Side-chain substitutions in a minibinder against a Penicillium cupin domain

The target is an RmlC-like cupin domain-containing protein from Penicillium, possibly a single domain of it: MYSQTHFHSTTHEVLAVVAGRAKLCFGGEGNPGRFEPTVKRGDLIIVPAGVGHRLLRDEGDEAFQMVGSYPHNKEWDMCYGRPGEEEKVQQISQLPWFDQDPLYGENGPALRVH

The starting design is a 65-residue minibinder: MSRVIIFRSEKSDHEEPVNSFSPKEILRRLVNQPGFKLYGVIDANKEPPKKPTSNIDELGLNKNF

Computed backbone of the complex, before any changes:
């Protein structure tokens, strides 16, 4: 994961942790409601569009690696919470959620949690 | 605050239902159903690669992941 806090306005993101262990930050470092989980090999992470995220630190014995992914019909962008991004942010509320679960297809837990 | 969801092999008070898939199986399922494009996040000092792939071997990951 990129170490500068960023979010996507055009798509939701699914991250697969393939190696190691690390502490991440979701919601931006200045946000008192931010979520700072430790994630590890075998985790699948759904990051909704608009959620700021970054790597805080690698905590494992092996190098931390993730694979980022987006639905095949979406393109990703990079937003940093800067002036000039307001129209992109306003579009986030119109993004559809997944119509199929990233792992299970039609009846997976990702479809029930949104 | 938007809600992040983490699926892992063990349950916790904060986690959604567990998954028991290996990292390799997770990637295969992403690619094949529902058909995600993969962008490796390999280097913390660089933005993600712009070129997507549906071929897991193109990611440059260890073959034993």
């Amino acid at each position: 994961m990129y170490s500068q806090t960023h979010f996507h306005s055009t798509t939701h993101e699914v991250l697969a942790v393939v190696a190691g262990r690390a502490k991440l930050c979701f919601g931006g470092e200045g946000n008192p409601g931010r979520f700072e989980p430790t994630v590890k090999r075998g985790d699948l992470i759904i990051v909704p569009a608009g959620v700021g995220h970054r790597l805080l630190r690698d905590e494992g014995d092996e190098a931390f690696q993730m694979v980022g992914s987006y639905p095949h019909n979406k393109e990703w962008d990079m937003c940093y919470g800067r002036p000039g991004e307001e129209e992109k942010v306003q579009q986030i509320s119109q993004l559809p959620w997944f119509d199929q679960d990233p792992l299970y297809g039609e009846n997976g837990p990702a479809l029930r949690v949104h | 605050m938007s809600r992040v969801i983490i699926f892992r092999s063990e349950k916790s008070d904060h986690e959604e239902p567990v998954n028991s898939f290996s990292p390799k199986e997770i990637l295969r399922r992403l690619v094949n159903q529902p058909g995600f494009k993969l962008y490796g996040v390999i280097d913390a000092n660089k933005e993600p690669p712009k070129k997507p792939t549906s071929n897991i071997d193109e990611l440059g990951l260890n073959k034993n992941f």

Every structure and binding outcome described here is computed rather than measured.

The site offers strand edges flanked by nonpolar side chains. In the starting model, binder Ile5 and Phe7 pair through their backbones with target Ile46 and Leu44, while binder Lys37 and Tyr39 pair with target Tyr70 and Gly68. The binder's helix lies against target Val18, Val67 and Leu103, and a later loop reaches target Trp76. Each step alters the incumbent, the best design so far, and substitutions always refer to the binder.

Step 1. M1Q replaces a terminal methionine that has no persistent hold on the target. The variant's predicted affinity comes out ahead of the starting design's, and it becomes the incumbent. Gln1 rests against target Pro48, Trp97 and His114, while binder Phe7 gains target Asp101, Leu103 and Tyr104. The benefit may come from a better-seated first strand as well as from the glutamine's own contacts.

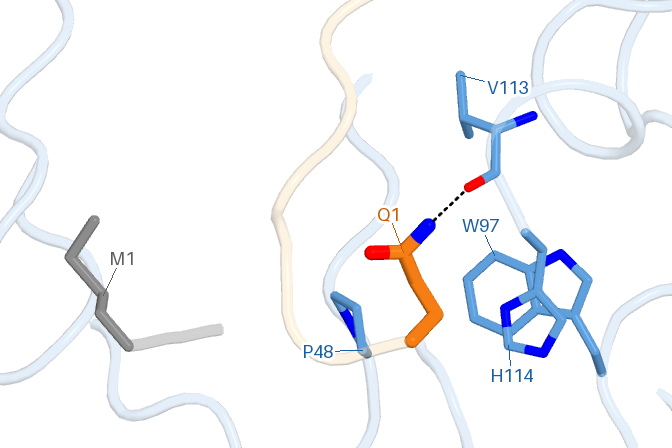
M1Q with target Pro48, Trp97, Val113 and His114, the old binder laid onto the new pose; the old side chain is gray, the new one orange and the target's residues blue. Dashes in these pictures mark polar contacts in a single prediction; the text follows the consensus of the predictions, so the two can differ.

Step 2. E15P puts proline in place of a loop glutamate that makes no lasting target contact. The predicted effect on binding is about neutral, and the incumbent stays. Pro15 also remains clear of the target, which probably explains the tolerance.

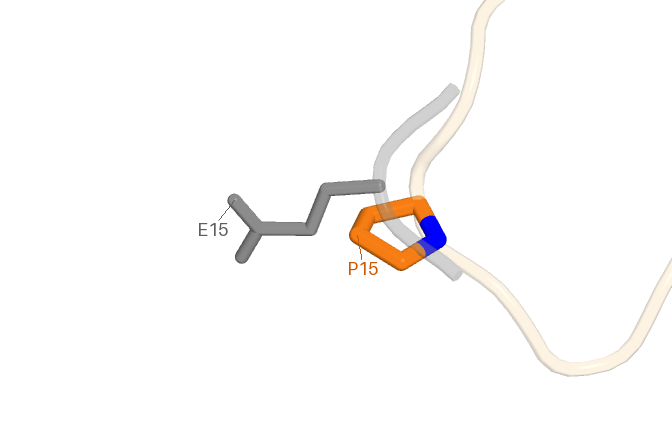
E15P, with no target residue near enough to be drawn.

Step 3. P48K changes a loop proline that leans on target Trp76. Binding is computed to be weaker, so the proline stays. Lys48 finds no stable partner, and the backbone hydrogen bond from binder Pro49 to that tryptophan disappears. A flexible, charged chain seems a poor replacement for a rigid ring against an aromatic surface.

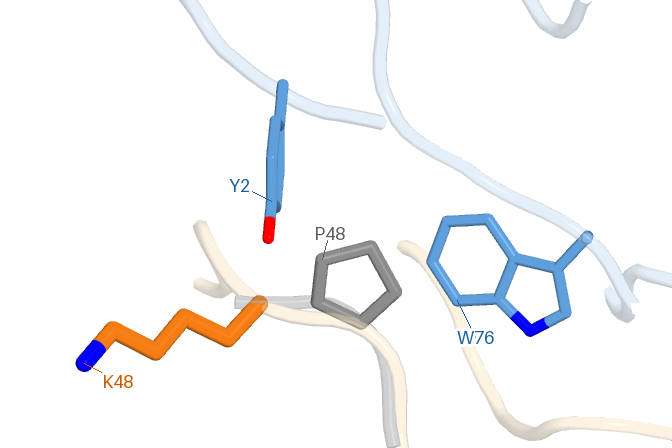
P48K with target Tyr2 and Trp76.

Step 4. A44V enlarges an alanine that only grazes target Met1, Tyr2, Ser3 and Leu55. The prediction points to a loss in affinity, and the substitution is dropped. Val44 engages target Leu55, but binder Phe7 loses target Asp101, Leu103 and Tyr104. The branched side chain may shift the pose, paying for a local contact with distant ones.

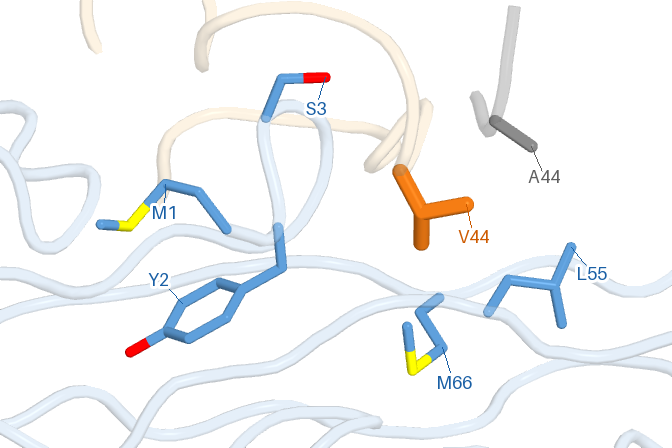
A44V with target Met1, Tyr2, Ser3, Leu55 and Met66.

Step 5. Q1I exchanges the glutamine lying against target Pro48, Trp97 and His114 for isoleucine. Against the incumbent, this is predicted to leave a poorer binder, and Gln1 is kept. Ile1 does not settle on the target, and binder Phe7 loses target Asp101 and Tyr104. Since methionine also failed to engage, a polar tip may suit this spot better than a nonpolar one.

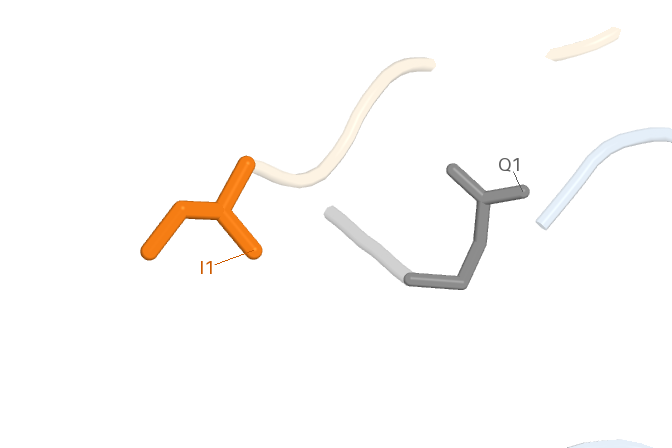
Q1I, the old binder laid onto the new pose, with no target residue near enough to be drawn.

Step 6. P48Q substitutes a neutral amide for the proline on target Trp76. The variant is predicted to bind worse and is set aside. Like lysine, glutamine loses the tryptophan, and the first strand's contacts also rearrange. The shared loss suggests that proline's shape and stiffness matter more than the replacement's charge.

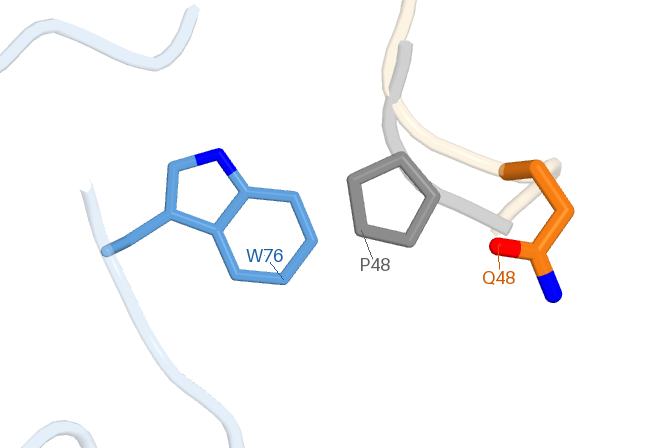
P48Q with target Trp76.

Step 7. V18E and E47K arrive together, replacing a valine that brushes target Tyr104 and a glutamate with no regular partner. The pair comes out ahead in predicted affinity, and both are carried forward. Glu18 forms a backbone hydrogen bond to target Tyr104, while Lys47 lies against target Met78, plausibly through its aliphatic stem. Neither is tried alone, so the credit cannot be assigned.

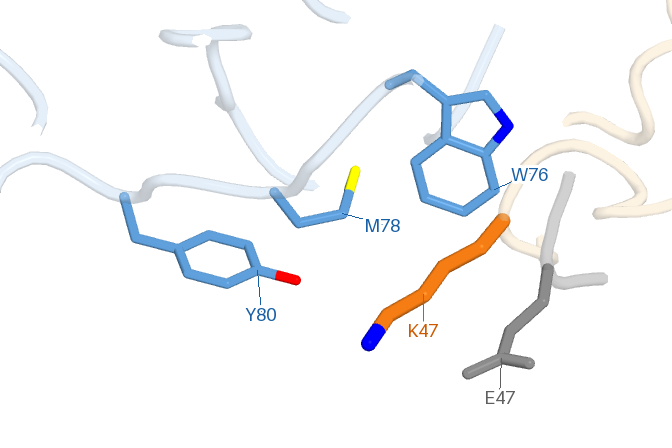
E47K with target Trp76, Met78 and Tyr80.

Step 8. G35T adds a branched side chain to a loop glycine whose backbone bonds to those of target His72 and Asn73. The predicted effect is strongly negative, and glycine is retained. Thr35 keeps only the His72 bond, and binder Gln33 loses its hydrogen bonds to the backbone of target Asp101 and Pro102. This loop probably needs a conformation that glycine adopts easily and threonine does not.

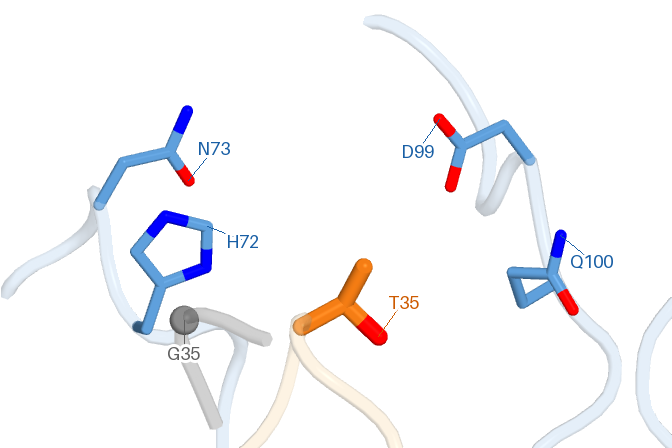
G35T with target His72, Asn73, Asp99 and Gln100.

Step 9. E10R reverses the charge of a glutamate that forms a salt bridge with target Lys40. Computed binding is essentially unaltered, and the incumbent stands. Arg10 hardly meets the lysine, but binder Ser9 now hydrogen-bonds to it. Either the salt bridge contributes little or new contacts compensate.

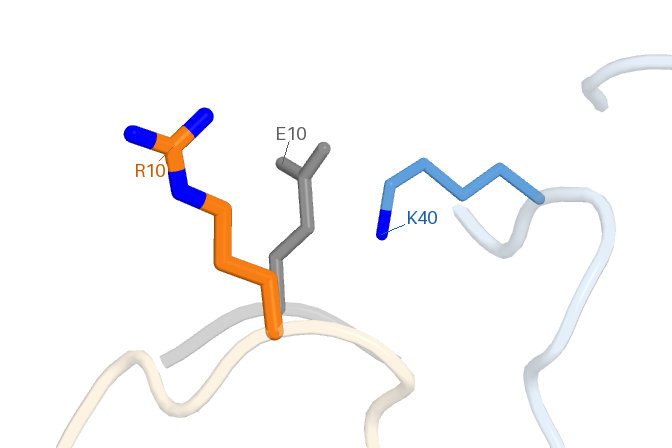
E10R with target Lys40.

Step 10. S9N and K46E change a serine that touches target Gly42 and hydrogen-bonds to Arg41 and Asp43, and a lysine that skims target Tyr2. The models indicate a loss in affinity, and neither is kept. Asn9 bonds to the backbone of target Gly42 but lacks the serine's side-chain bonds to Arg41 and Asp43, while Glu46 remains marginal. The disturbed polar network is a plausible cause, though the substitutions are not separated.

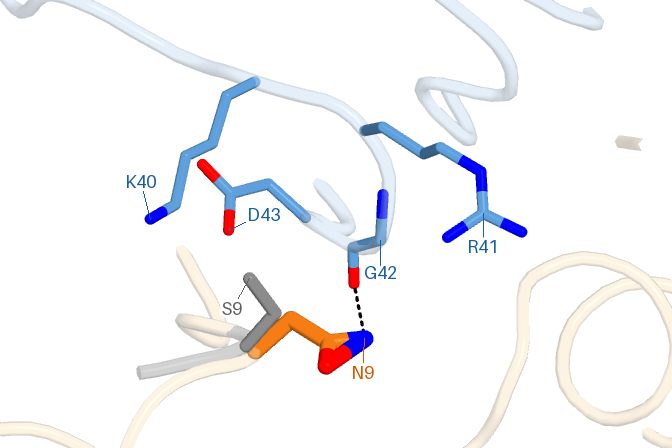
S9N with target Lys40, Arg41, Gly42 and Asp43.

Step 11. F7P replaces a strand phenylalanine that pairs with the backbone of target Leu44 and nestles among Leu44, Ile46, Asp101, Leu103, Tyr104 and Pro109. The result is predicted to be a poorer binder and is discarded. Pro7 touches target Phe26 instead, and binder Ser2 and Arg3 take up bonds around target Gly42 and Asp43, suggesting that the strand has slipped. Proline lacks both the aromatic ring and the amide hydrogen used in strand pairing, and either loss could matter.

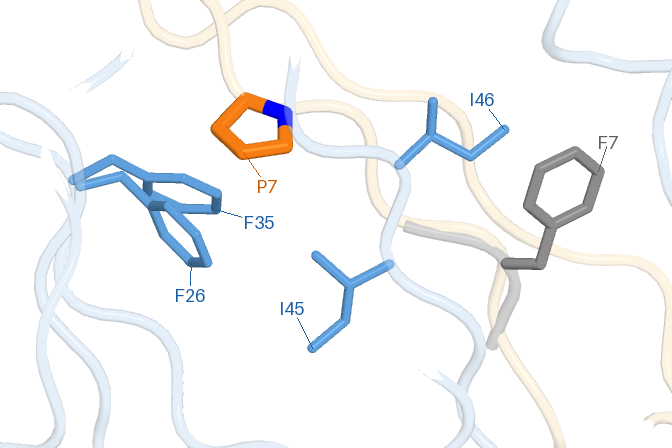
F7P with target Phe26, Phe35, Ile45 and Ile46, the old binder laid onto the new pose.

Step 12. L38G removes a second-strand side chain that covers target Val67 and Ser69. Predicted binding is worse than the incumbent's, so leucine stays. Gly38 makes only glancing contact with target Gly68 and Ser69, and binder Phe7 again loses target Asp101, Leu103 and Tyr104. Glycine probably leaves a gap and loosens the strand.

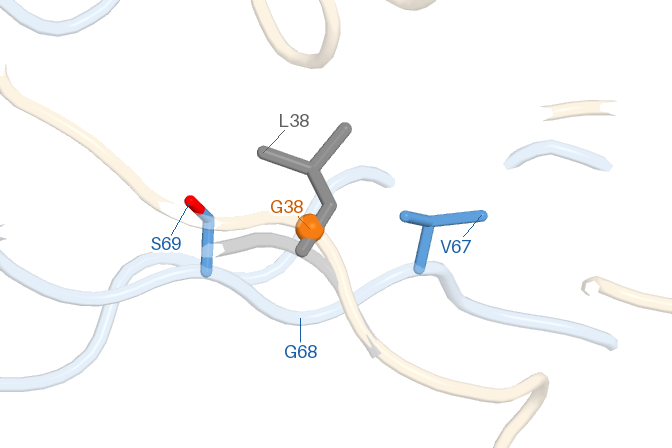
L38G with target Val67, Gly68 and Ser69.

Step 13. K37E reverses a lysine that pairs with the backbone of target Tyr70, hydrogen-bonds to that of Asn73 and forms a salt bridge with Glu75. Its predicted affinity comes out behind, and the incumbent is unchanged. Glu37 preserves the strand pairing but loses the other bonds. An acid near target Glu75 probably turns attraction into repulsion.

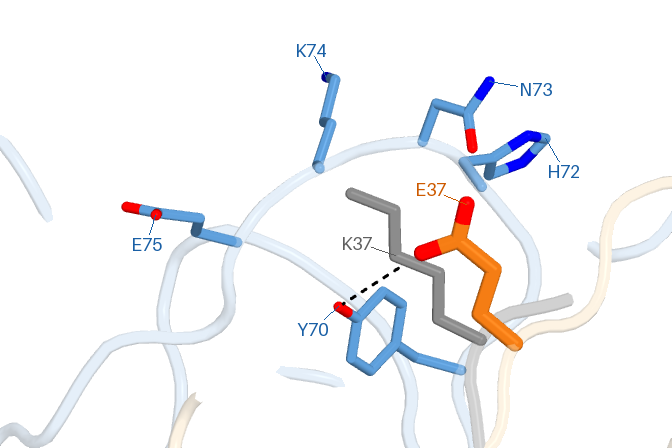
K37E with target Tyr70, His72, Asn73, Lys74 and Glu75.

Step 14. N45G strips the side chain from a loop asparagine that has no sustained target contact. The predicted effect is positive, and this variant becomes the incumbent. Gly45 forms a backbone hydrogen bond with target Met1. Binder Ala44 gives up its bond to target Ser3 and pairs with Phe64, while binder Asp43 bonds to target Gln65. Glycine's freedom appears to let the loop settle differently.

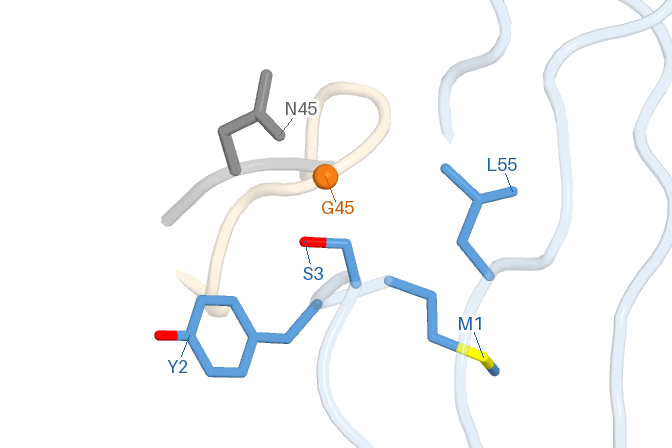
N45G with target Met1, Tyr2, Ser3 and Leu55.

Step 15. I5E places an acid at a strand isoleucine that pairs with target Ile46 and sits among Ile46, Ala110 and Val113. Binding is computed to be far weaker, and isoleucine is retained. Glu5 keeps the backbone pairing, but of those side-chain neighbours only Val113 remains, and binder Phe7 loses contacts too. A charge in this nonpolar patch is probably costly to remove from water.

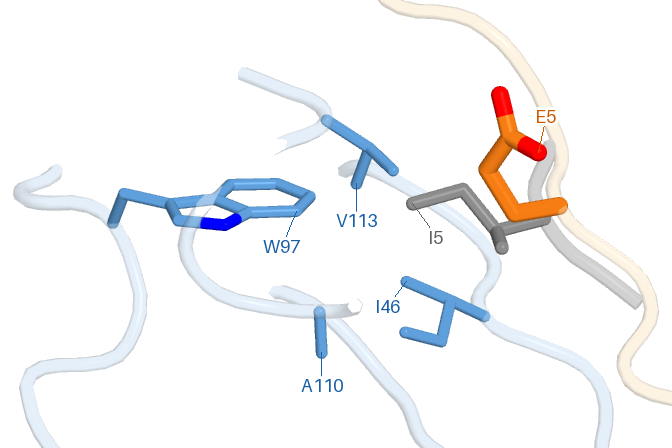
I5E with target Ile46, Trp97, Ala110 and Val113.

Step 16. G40Y introduces a large ring at a glycine lying lightly along target Met66, Val67 and Gly68. A loss in affinity is predicted, and the substitution is dropped. Tyr40 merely brushes target Gln65, which binder Val41 no longer touches. The ring seems to find no pocket and may displace the loop.

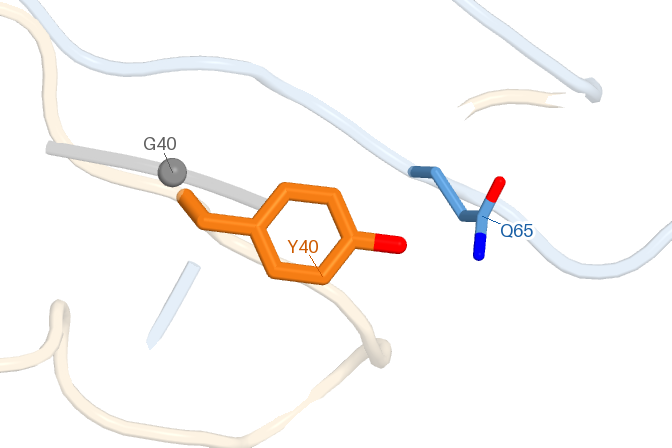
G40Y with target Gln65.

Step 17. G35R puts arginine at the glycine bonded to the backbones of target His72 and Asn73. This is predicted to make a poorer binder, and the incumbent stands. Arg35 adds contact with His72 but, like threonine, loses the Asn73 bond and costs binder Gln33 its bonds to target Asp101 and Pro102. That such different side chains share these losses supports a backbone requirement for glycine.

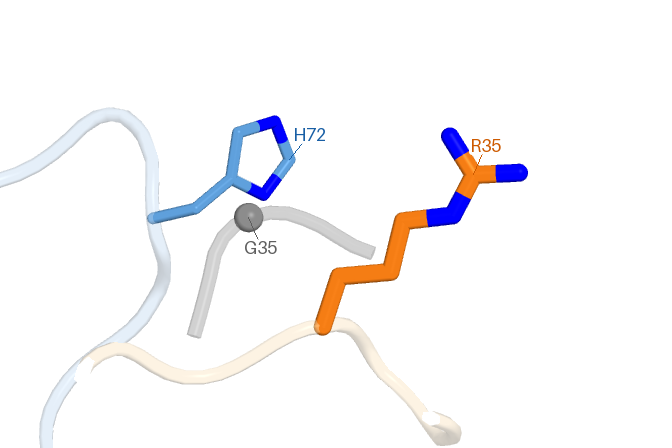
G35R with target His72, the old binder laid onto the new pose.

Step 18. F36L trims a phenylalanine that rests against target Val14, Pro71 and Phe98. The variant is predicted to bind worse and is not adopted. Leu36 keeps Pro71 and Phe98 and gains target Tyr70 and Pro102, but loses Val14. The aromatic ring may fill this recess better, although the contacts alone do not settle the cause.

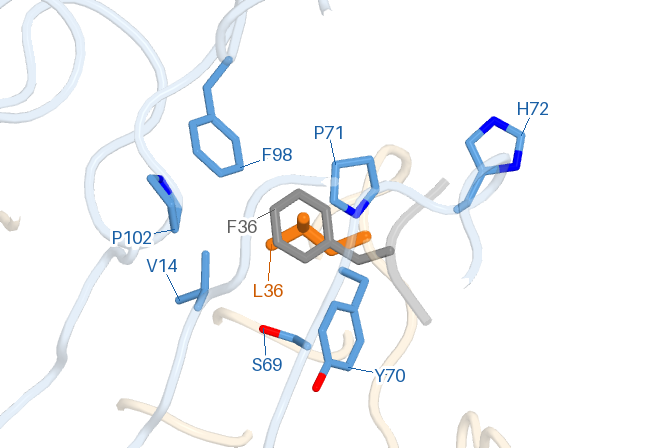
F36L with target Val14, Ser69, Tyr70, Pro71, His72, Phe98 and Pro102.

The best design overall is that of step 14, which carries M1Q, V18E, N45G and E47K and is predicted to bind far better than the start, with a confidently modelled interface: QSRVIIFRSEKSDHEEPENSFSPKEILRRLVNQPGFKLYGVIDAGKKPPKKPTSNIDELGLNKNF

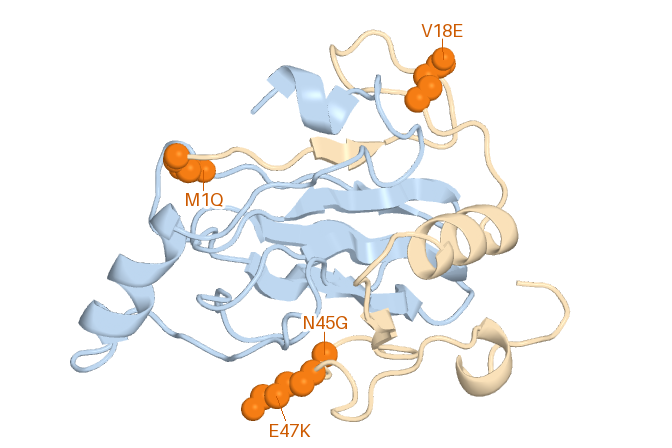
The whole final complex, with the target pale blue, the binder pale orange and the side chains that differ from the start as orange spheres.

For this target, the predictions favor a binder that pairs with both strand edges and covers the nonpolar surfaces beside them. On the binder, this means a hydrophobic Ile5 against target Ile46, Ala110 and Val113, an aromatic Phe7 reaching target Leu103 and Tyr104, Phe36 against target Val14 and Phe98, and Leu38 over target Val67. A positive Lys37 suits target Glu75, and the rigid Pro48 suits target Trp76.

In the binder's loops, the predictions favor glycine at 35, 40 and 45 and alanine at 44. Glutamine is the preferred residue tried at position 1, although its direct contacts do not persist in the final model. Glu18 and Lys47 are supported only as a pair, as is retaining Ser9 and Lys46, while positions 10 and 15 tolerate the changes tried. The changes to avoid are an acid at 5 or 37, proline at 7, smaller side chains at 36 or 38, flexible polar ones at 48, and added bulk where the backbone approaches the target, above all at 35.